# Tuning a minibinder against a Fis family transcriptional regulator

The target was a bacterial Fis family transcriptional regulator, possibly a single domain of it, and the binder was a 65-residue miniprotein. All structures and binding effects described here were predicted by computation, and none was measured.

Target sequence: MDVTNFLTASPSSVEAFKTANLLKGLGVNAIILGERGTGKLTLARYILPHAPIIDASHFDELLDAIESNNDVIIHKLDNVANLKRLIETIQKHRTRVIATGGGRYSQDQLDEIFTIRLALPPLSERQEDVKILVDAFIKEARETLGKSESFDLAGFLPDLSENAISLRRQVYLHYLFDSINENDLMGIMEHYLEEKLGSNNDYRAFLHLYEVPLIRAGIKRFKSQLQLAERLGLNRNTLRKKIADHSEYKLETKE

Starting binder: MSRQIYIDLLLIAVGQENNGSEGIEDKVESLLKKSDDPEELREGYEDLYDVFIDDDDLYPRRRRR

Here is the predicted structure of the unmutated complex.
């Protein structure tokens, strides 16, 4: 995936990319802010392609890297054990740092280390970038899983709830599910039940294994409880009772 | 990659979706013990490592051997 295409397709991300390009030449410290999966580490590696990347939760390793290197990428700054000691070590060794995170800290705290702040907006505000990512993740998944099947984008609803993390997973799950059939599903269920059967009420005791996933999938696919009942071949009162009988599984209803 | 390996990888991925990355290594070990081809399953898991372990690096993925 080309960072240039990724961060310049949407107006809301262009400013971050322009700042990142300046940072490649400036030698100042910067922090990249944004939700998980917005591309913070990708952008950090674009700025400092040769710097070691240290998760801030690994505090001793982080200090060692700062003492031993000219440039360091600090990933997930909010997890650092001792910010004051981190600041002192960076200042003592005059190490250049690019960090991700830092939403937990005040502006004054961040100003002790960082001259520049970049903000990456959520992917829900970057629909042009989402399109590029979907194509990239499809190519990635095909190569990784040894698949050649096309991905039908008609009606595809990107899961941006964890930005690119959920989106990549959604694409991979598509290809993984395409690789199994109904006999595989029945075999898994048979193996599970074989170890669990033996009561005098097994038929009803395991009915949730069929009904809960069916109702959940229908709630996602159809827009109303009436439509769901129609598609399942149930009257509405019957469906309502089944949902109530499975209340422990948090079945969301639209109406 | 065999059909059973795809099934096992799917079970890992669905488990991650439901529970996050916590406990994923234990699930992988359990599946390896039951697998007819644990070497192939481990290789498949390593190929999908970045998908299963939440990382804020969109691209490039870490390469496997």
């Amino acid at each position: 995936m080309d960072v240039t295409n990724f961060l310049t397709a949407s107006p809301s991300s262009v400013e971050a990319f322009k700042t990142a390009n300046l940072l490649k030449g400036l030698g100042v410290n910067a922090i990249i802010l944004g939700e998980r999966g917005t591309g913070k580490l990708t952008l950090a590696r674009y700025i400092l392609p040769h710097a070691p990347i240290i998760d801030a939760s690994h505090f001793d390793e982080l200090l060692d890297a700062i003492e031993s290197n000219n440039d360091v990428i600090i990933h997930k700054l909010d997890n650092v054990a001792n910010l004051k000691r981190l600041i002192e070590t960076i200042q003592k060794h005059r190490t250049r740092v690019i960090a991700t995170g830092g939403g937990r800290y005040s502006q004054d705290q961040l100003d002790e280390i960082f001259t520049i702040r970049l903000a990456l907006p959520p992917l829900s505000e970057r629909q042009e970038d989402v399109k590029i990512l979907v194509d990239a993740f499809i190519k990635e998944a095909r190569e990784t899983l040894g698949k050649s099947e096309s991905f039908d984008l008609a009606g595809f609803l990107p899961d941006l709830s964890e930005n690119a993390i959920s989106l990549r997973r959604q694409v991979y799950l598509h290809y993984l599910f395409d690789s199994i059939n109904e006999n595989d599903l029945m075999g898994i269920m048979e193996h599970y039940l074989e170890e669990k059967l033996g009561s005098n009420n097994d038929y009803r005791a395991f009915l949730h294994l069929y009904e809960v996933p069916l109702i959940r999938a229908g709630i996602k696919r159809f827009k109303s409880q009436l439509q769901l009942a129609e598609r399942l071949g149930l009257n509405r009162n019957t469906l309502r009772k089944k949902i109530a009988d499975h209340s422990e599984y948090k079945l969301e209803t639209k109406e | 990659m065999s059909r059973q390996i795809y099934i096992d990888l799917l079970l890992i991925a669905v488990g991650q979706e439901n529970n996050g990355s916590e406990g994923i290594e234990d699930k992988v070990e359990s599946l390896l013990k039951k697998s007819d081809d644990p070497e192939e399953l481990r290789e498949g898991y390593e190929d999908l490592y970045d998908v299963f372990i939440d990382d804020d690096d969109l691209y490039p993925r870490r390469r496997r051997r």

The site included a largely nonpolar surface around target L145, Y172, L176, F177 and I180, which faced binder helices 1 and 3. The binder's C-terminal loop lay along a neighboring region containing target R36, K40, L41, T42 and R45. Each mutant was made from, and compared with, the best design so far, called the template.

## Helix 2 and the C-terminal loop

The first mutant combined I24V with R61P and outperformed the starting design in silico by a wide margin. Binder position 24, in helix 2, had no steady target contact before or after. In the loop, R61 had also lacked a partner, whereas P61 rested against target R168. The pose shifted, bringing binder L48 onto target L176 and binder F52 onto target L173, while L48 left target Y172.

Proline may have helped by stiffening the loop and removing a positive charge near an arginine, but neither replacement was tested alone. Both were carried forward.

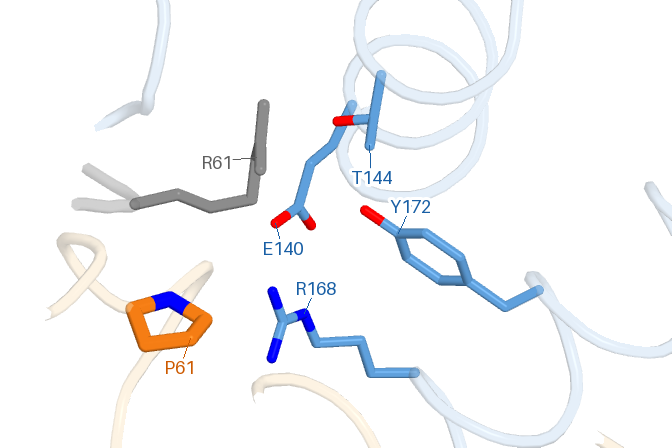
R61P near target E140, T144, R168 and Y172, with the old side chain in gray, the new one in orange and target residues in blue. Only one of the repeated predictions is pictured each time, with dashes for its possible hydrogen bonds; the text follows the consensus of the predictions, so the two can differ.

L58F was strongly disfavored by the calculation. Binder L58 had leaned on target L41, and with phenylalanine there the binder could not be placed reliably. The rigid ring was probably too bulky for this spot.

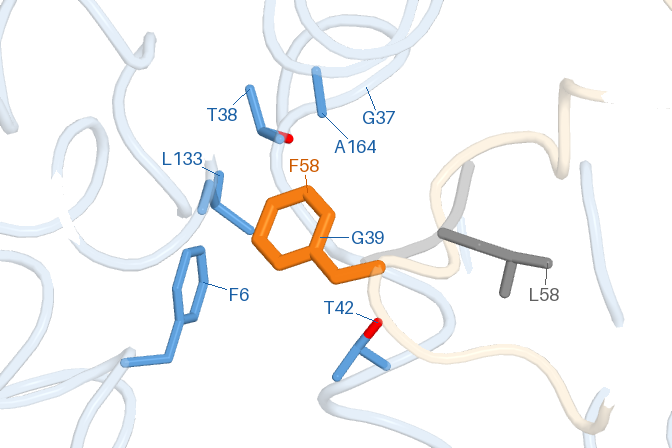
L58F with target residues including F6, T42 and L133.

## The helical face

Y6Q was predicted to weaken binding greatly. In helix 1, the tyrosine had hydrogen-bonded to the backbone of target L145 while lying against target L145 and S179. The mutant had no dependable binding mode. Glutamine can also donate a hydrogen bond, so the ring's reach and packing surface were the likelier losses.

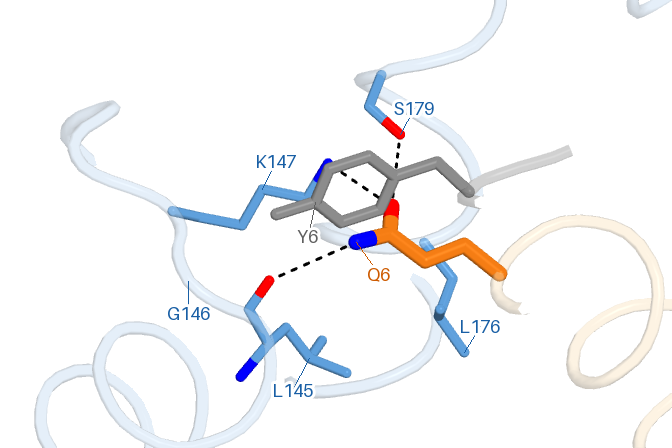
Y6Q beside target L145, G146, K147, L176 and S179.

G44T, in helix 3, fell far below the template in silico. The glycine had made no lasting target contact, yet the mutant's placement became uncertain. Lost contacts did not explain this, although a branched side chain might have crowded the fold or the interface.

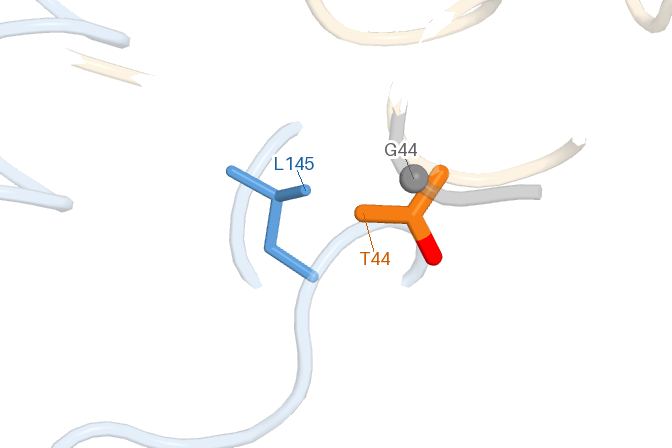
G44T laid onto the template's pose, near target L145.

The calculation also weighed heavily against V14E. Binder V14 had sat against target F177, and no convincing complex emerged with glutamate. Pressing a carboxylate onto a nonpolar ring would probably strip it of water without offering a compensating partner.

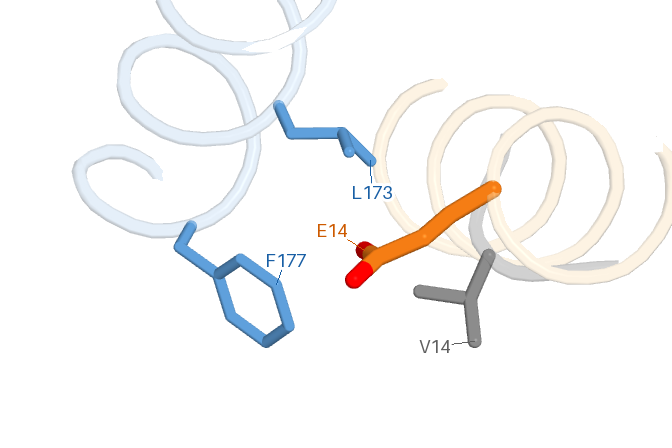
V14E overlaid on the template's pose, with target L173 and F177.

With F52Q, predicted binding dropped sharply. This helix 3 phenylalanine had covered target R169 and L173, and its backbone had hydrogen-bonded to R169. The mutant found no trustworthy pose. Since glutamine has the same backbone, the missing aromatic surface was the more plausible cause.

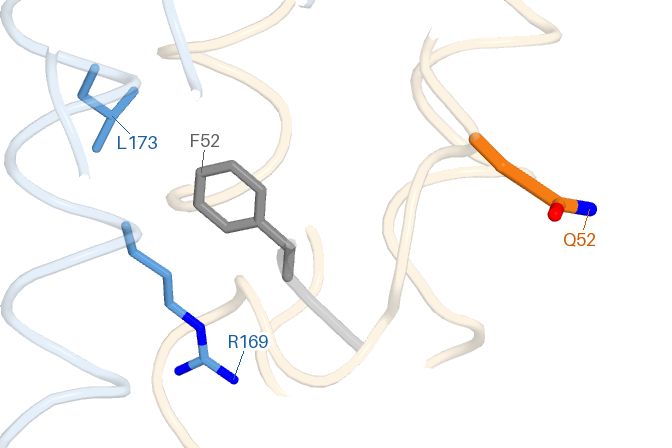
F52Q superimposed on the template's pose, with target R169 and L173.

## The loop and position 16 of helix 1

Y59P greatly underperformed in silico. Binder Y59 had touched target L133 and made a backbone hydrogen bond to target T42, whereas proline only grazed target T42 and R45 in a shifted pose. Proline lacks both an aromatic ring and a backbone NH, and it restricts the loop's shape, so any of these could have mattered.

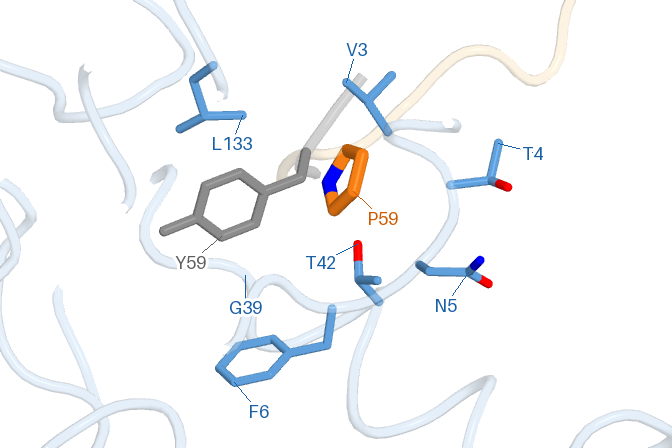
Y59P among target residues including F6, T42 and L133.

Q16M was favored by the calculation and joined the template. Neither side chain at this helix 1 position held a steady contact with the target. Elsewhere, binder L48 regained target Y172 and binder D55 formed a salt bridge with target R168, while binder Y6 and D57 lost some packing. The benefit was presumably indirect, perhaps reflecting how the helix sat within the binder.

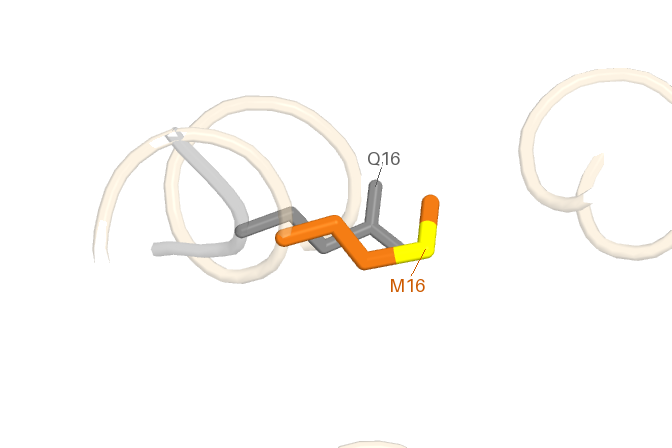
Q16M, with no target residue close enough to be drawn.

D57E was predicted to strengthen binding and was carried forward too. The aspartate had hydrogen-bonded to the backbone of target G37. Glutamate instead formed salt bridges with target R36 and K76 and lay against target I165, while binder Y6 gained contact with target L176. The charge was unchanged, so the extra methylene likely let the carboxylate reach better partners.

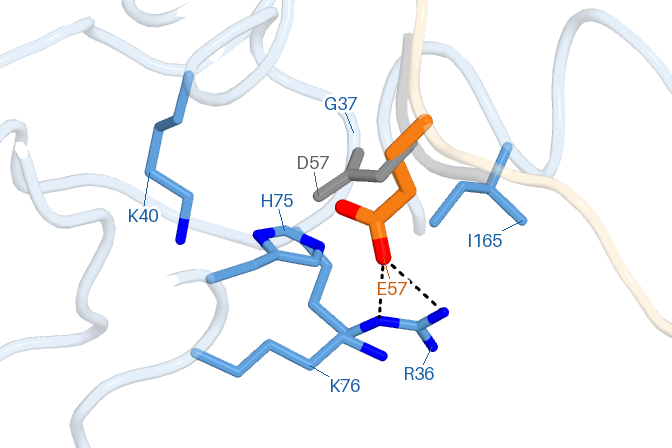
D57E with target R36, G37, K40, H75, K76 and I165.

E57Q underperformed this new template in silico. Both salt bridges and the contact with target I165 disappeared, leaving glutamine just brushing target R168. Binder D55 switched from target R168 to R36 and R169, which evidently did not make up the loss. Because glutamine is about as long as glutamate, this suggested that position 57 needed charge as well as reach.

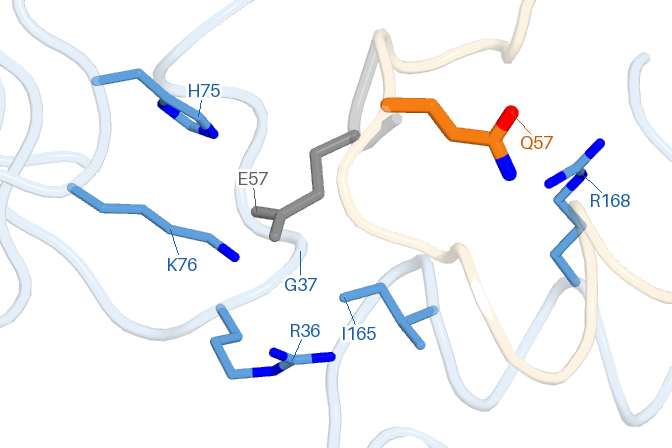
E57Q with target residues including R36, K76, I165 and R168.

## Nonpolar contacts in the helices and loop

Together, L48V and L58R were strongly disfavored by the calculation. Binder L48 had spanned target Y172 and L176, but the shorter valine kept no stable contact. Binder L58 had nestled against target L41 and R45, whereas arginine placed a positive charge near target R168. Lost packing and repulsion were both plausible causes, and this mutant could not separate them.

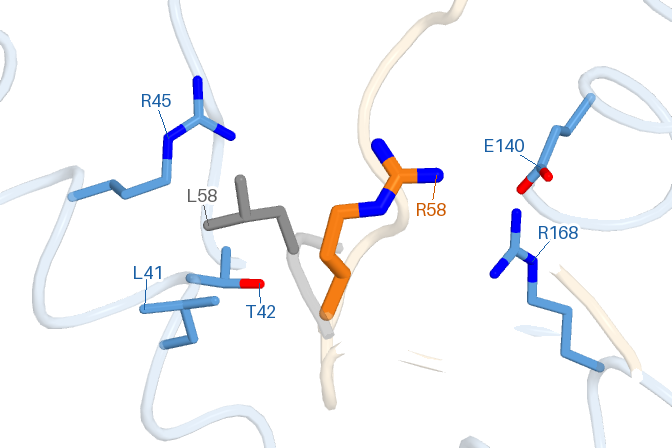
L58R near target L41, T42, R45, E140 and R168.

L48I on its own was predicted to weaken binding. Isoleucine kept the contact with target Y172 but lost L176, and the salt bridge from binder E17 to target R169 also went. Leucine and isoleucine are isomers, so shape seemed to matter here: branching nearer the backbone may have kept the side chain from covering both target residues.

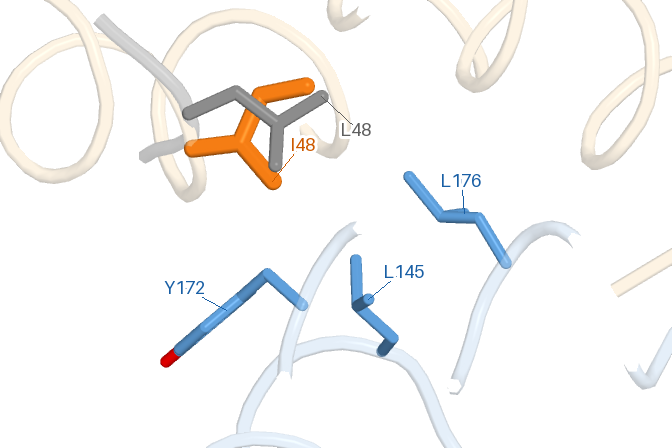
L48I beside target L145, Y172 and L176.

Pairing A13V with L48Q caused a large fall in predicted binding. Binder A13 had only skimmed target L173 and L176, L48 had lain against target Y172 and L176, and the mutant could not be positioned with confidence. A polar amide probably suited that surface poorly, though crowding by the valine could also have contributed.

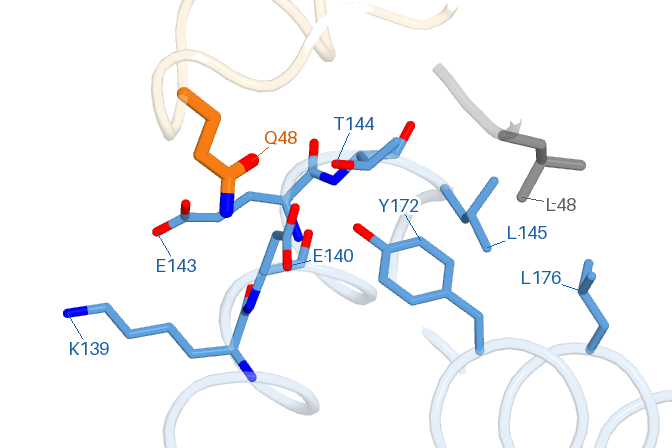
L48Q laid onto the template's pose, with target residues including L145, Y172 and L176.

L10F performed about as well as the template in silico and was not kept. Like leucine, phenylalanine contacted target L176, F177 and I180. It also reached target L173, but binder V14 lost its contact with target F177, so the gain and loss may have cancelled.

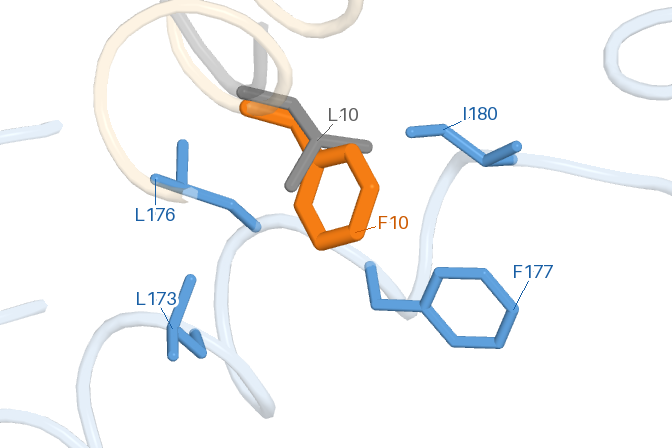
L10F with target L173, L176, F177 and I180.

The calculation was similarly indifferent to L58V, and leucine stayed. Valine touched the same target residues, L41 and R45. Alongside the earlier phenylalanine result, this suggested that the position accepted a smaller aliphatic side chain more readily than a large ring.

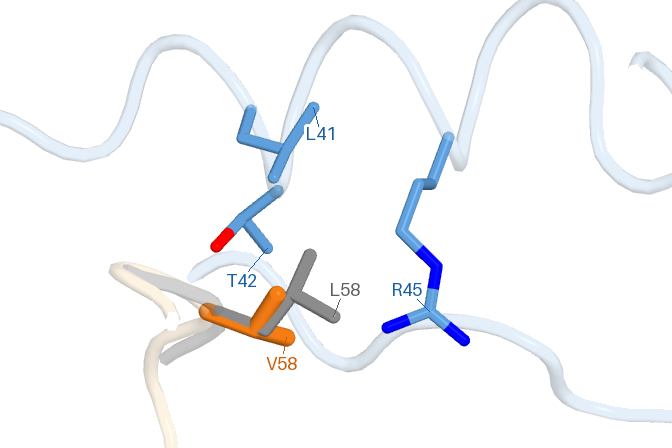
L58V beside target L41, T42 and R45.

## Acidic side chains of the loop and helix 1

D56E left predicted binding essentially unchanged and was not adopted. Aspartate had made only glancing contact with target L41, and glutamate did little more with target L41 and H75. Unlike at position 57, the longer acid found no salt bridge, which probably explained the lack of benefit.

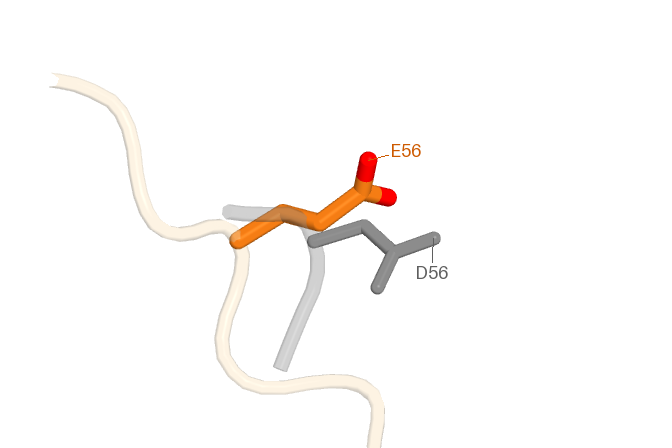
D56E, with no target residue near enough to be shown.

The combination of E17D and E57D underperformed in silico. Shortening binder E17 preserved its contact with target L173 but removed its packing and salt bridge with target R169. Binder D57 gave up target R36, K76 and I165 for a salt bridge with K40, hydrogen bonds with G37 and T42, and contact with H75. Undoing the favored D57E probably contributed, while the cost of E17D alone remained unknown.

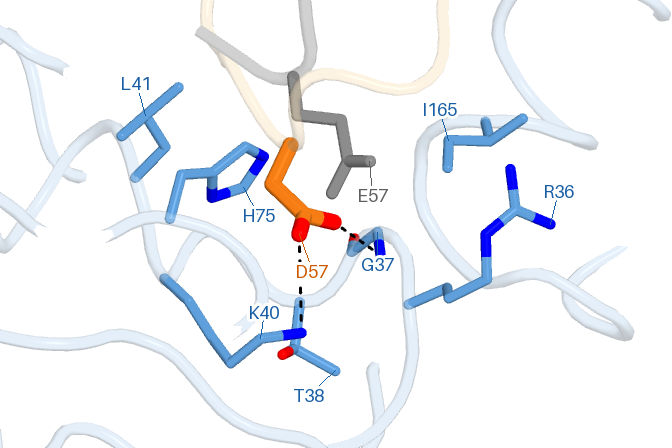
E57D with target residues including R36, G37, K40, H75 and I165.

## The whole interface

The best design carried Q16M, I24V, D57E and R61P, and it far outperformed the starting binder in silico, with a confidently predicted interface.

Final binder: MSRQIYIDLLLIAVGMENNGSEGVEDKVESLLKKSDDPEELREGYEDLYDVFIDDDELYPPRRRR

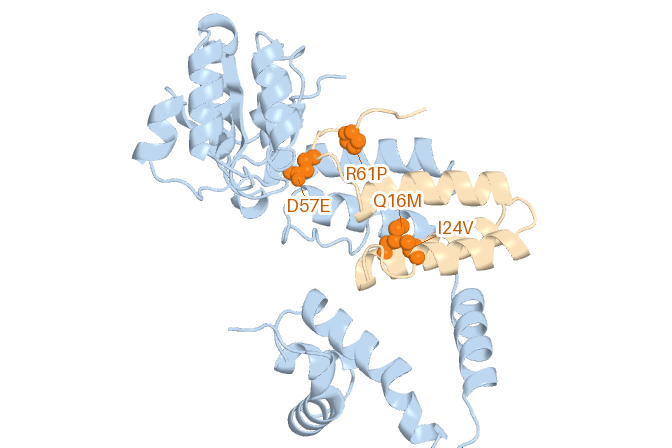
The final complex, with the target in pale blue, the binder in pale orange and side chains that differ from the start as orange spheres.

On the helical face, the predictions favored well-fitted nonpolar and aromatic side chains. Binder Y6 met target L145, binder L10 and V14 covered the area around target F177, binder L48 spanned target Y172 and L176, and binder F52 lay over target R169, Y172 and L173. Position 10 tolerated phenylalanine, but position 48 preferred leucine even to isoleucine. The calculations argued against glutamine at 6 or 52, glutamate at 14 and threonine in place of G44.

In the loop, the predictions favored glutamate at 57 to reach target R36 and K76, leucine or valine at 58 against target L41 and R45, and tyrosine over proline at 59. They disfavored phenylalanine at 58. With less certainty, because the evidence came from paired replacements, they also supported keeping binder E17 beside target R169, placing proline at 61, and avoiding positive side chains near target R168.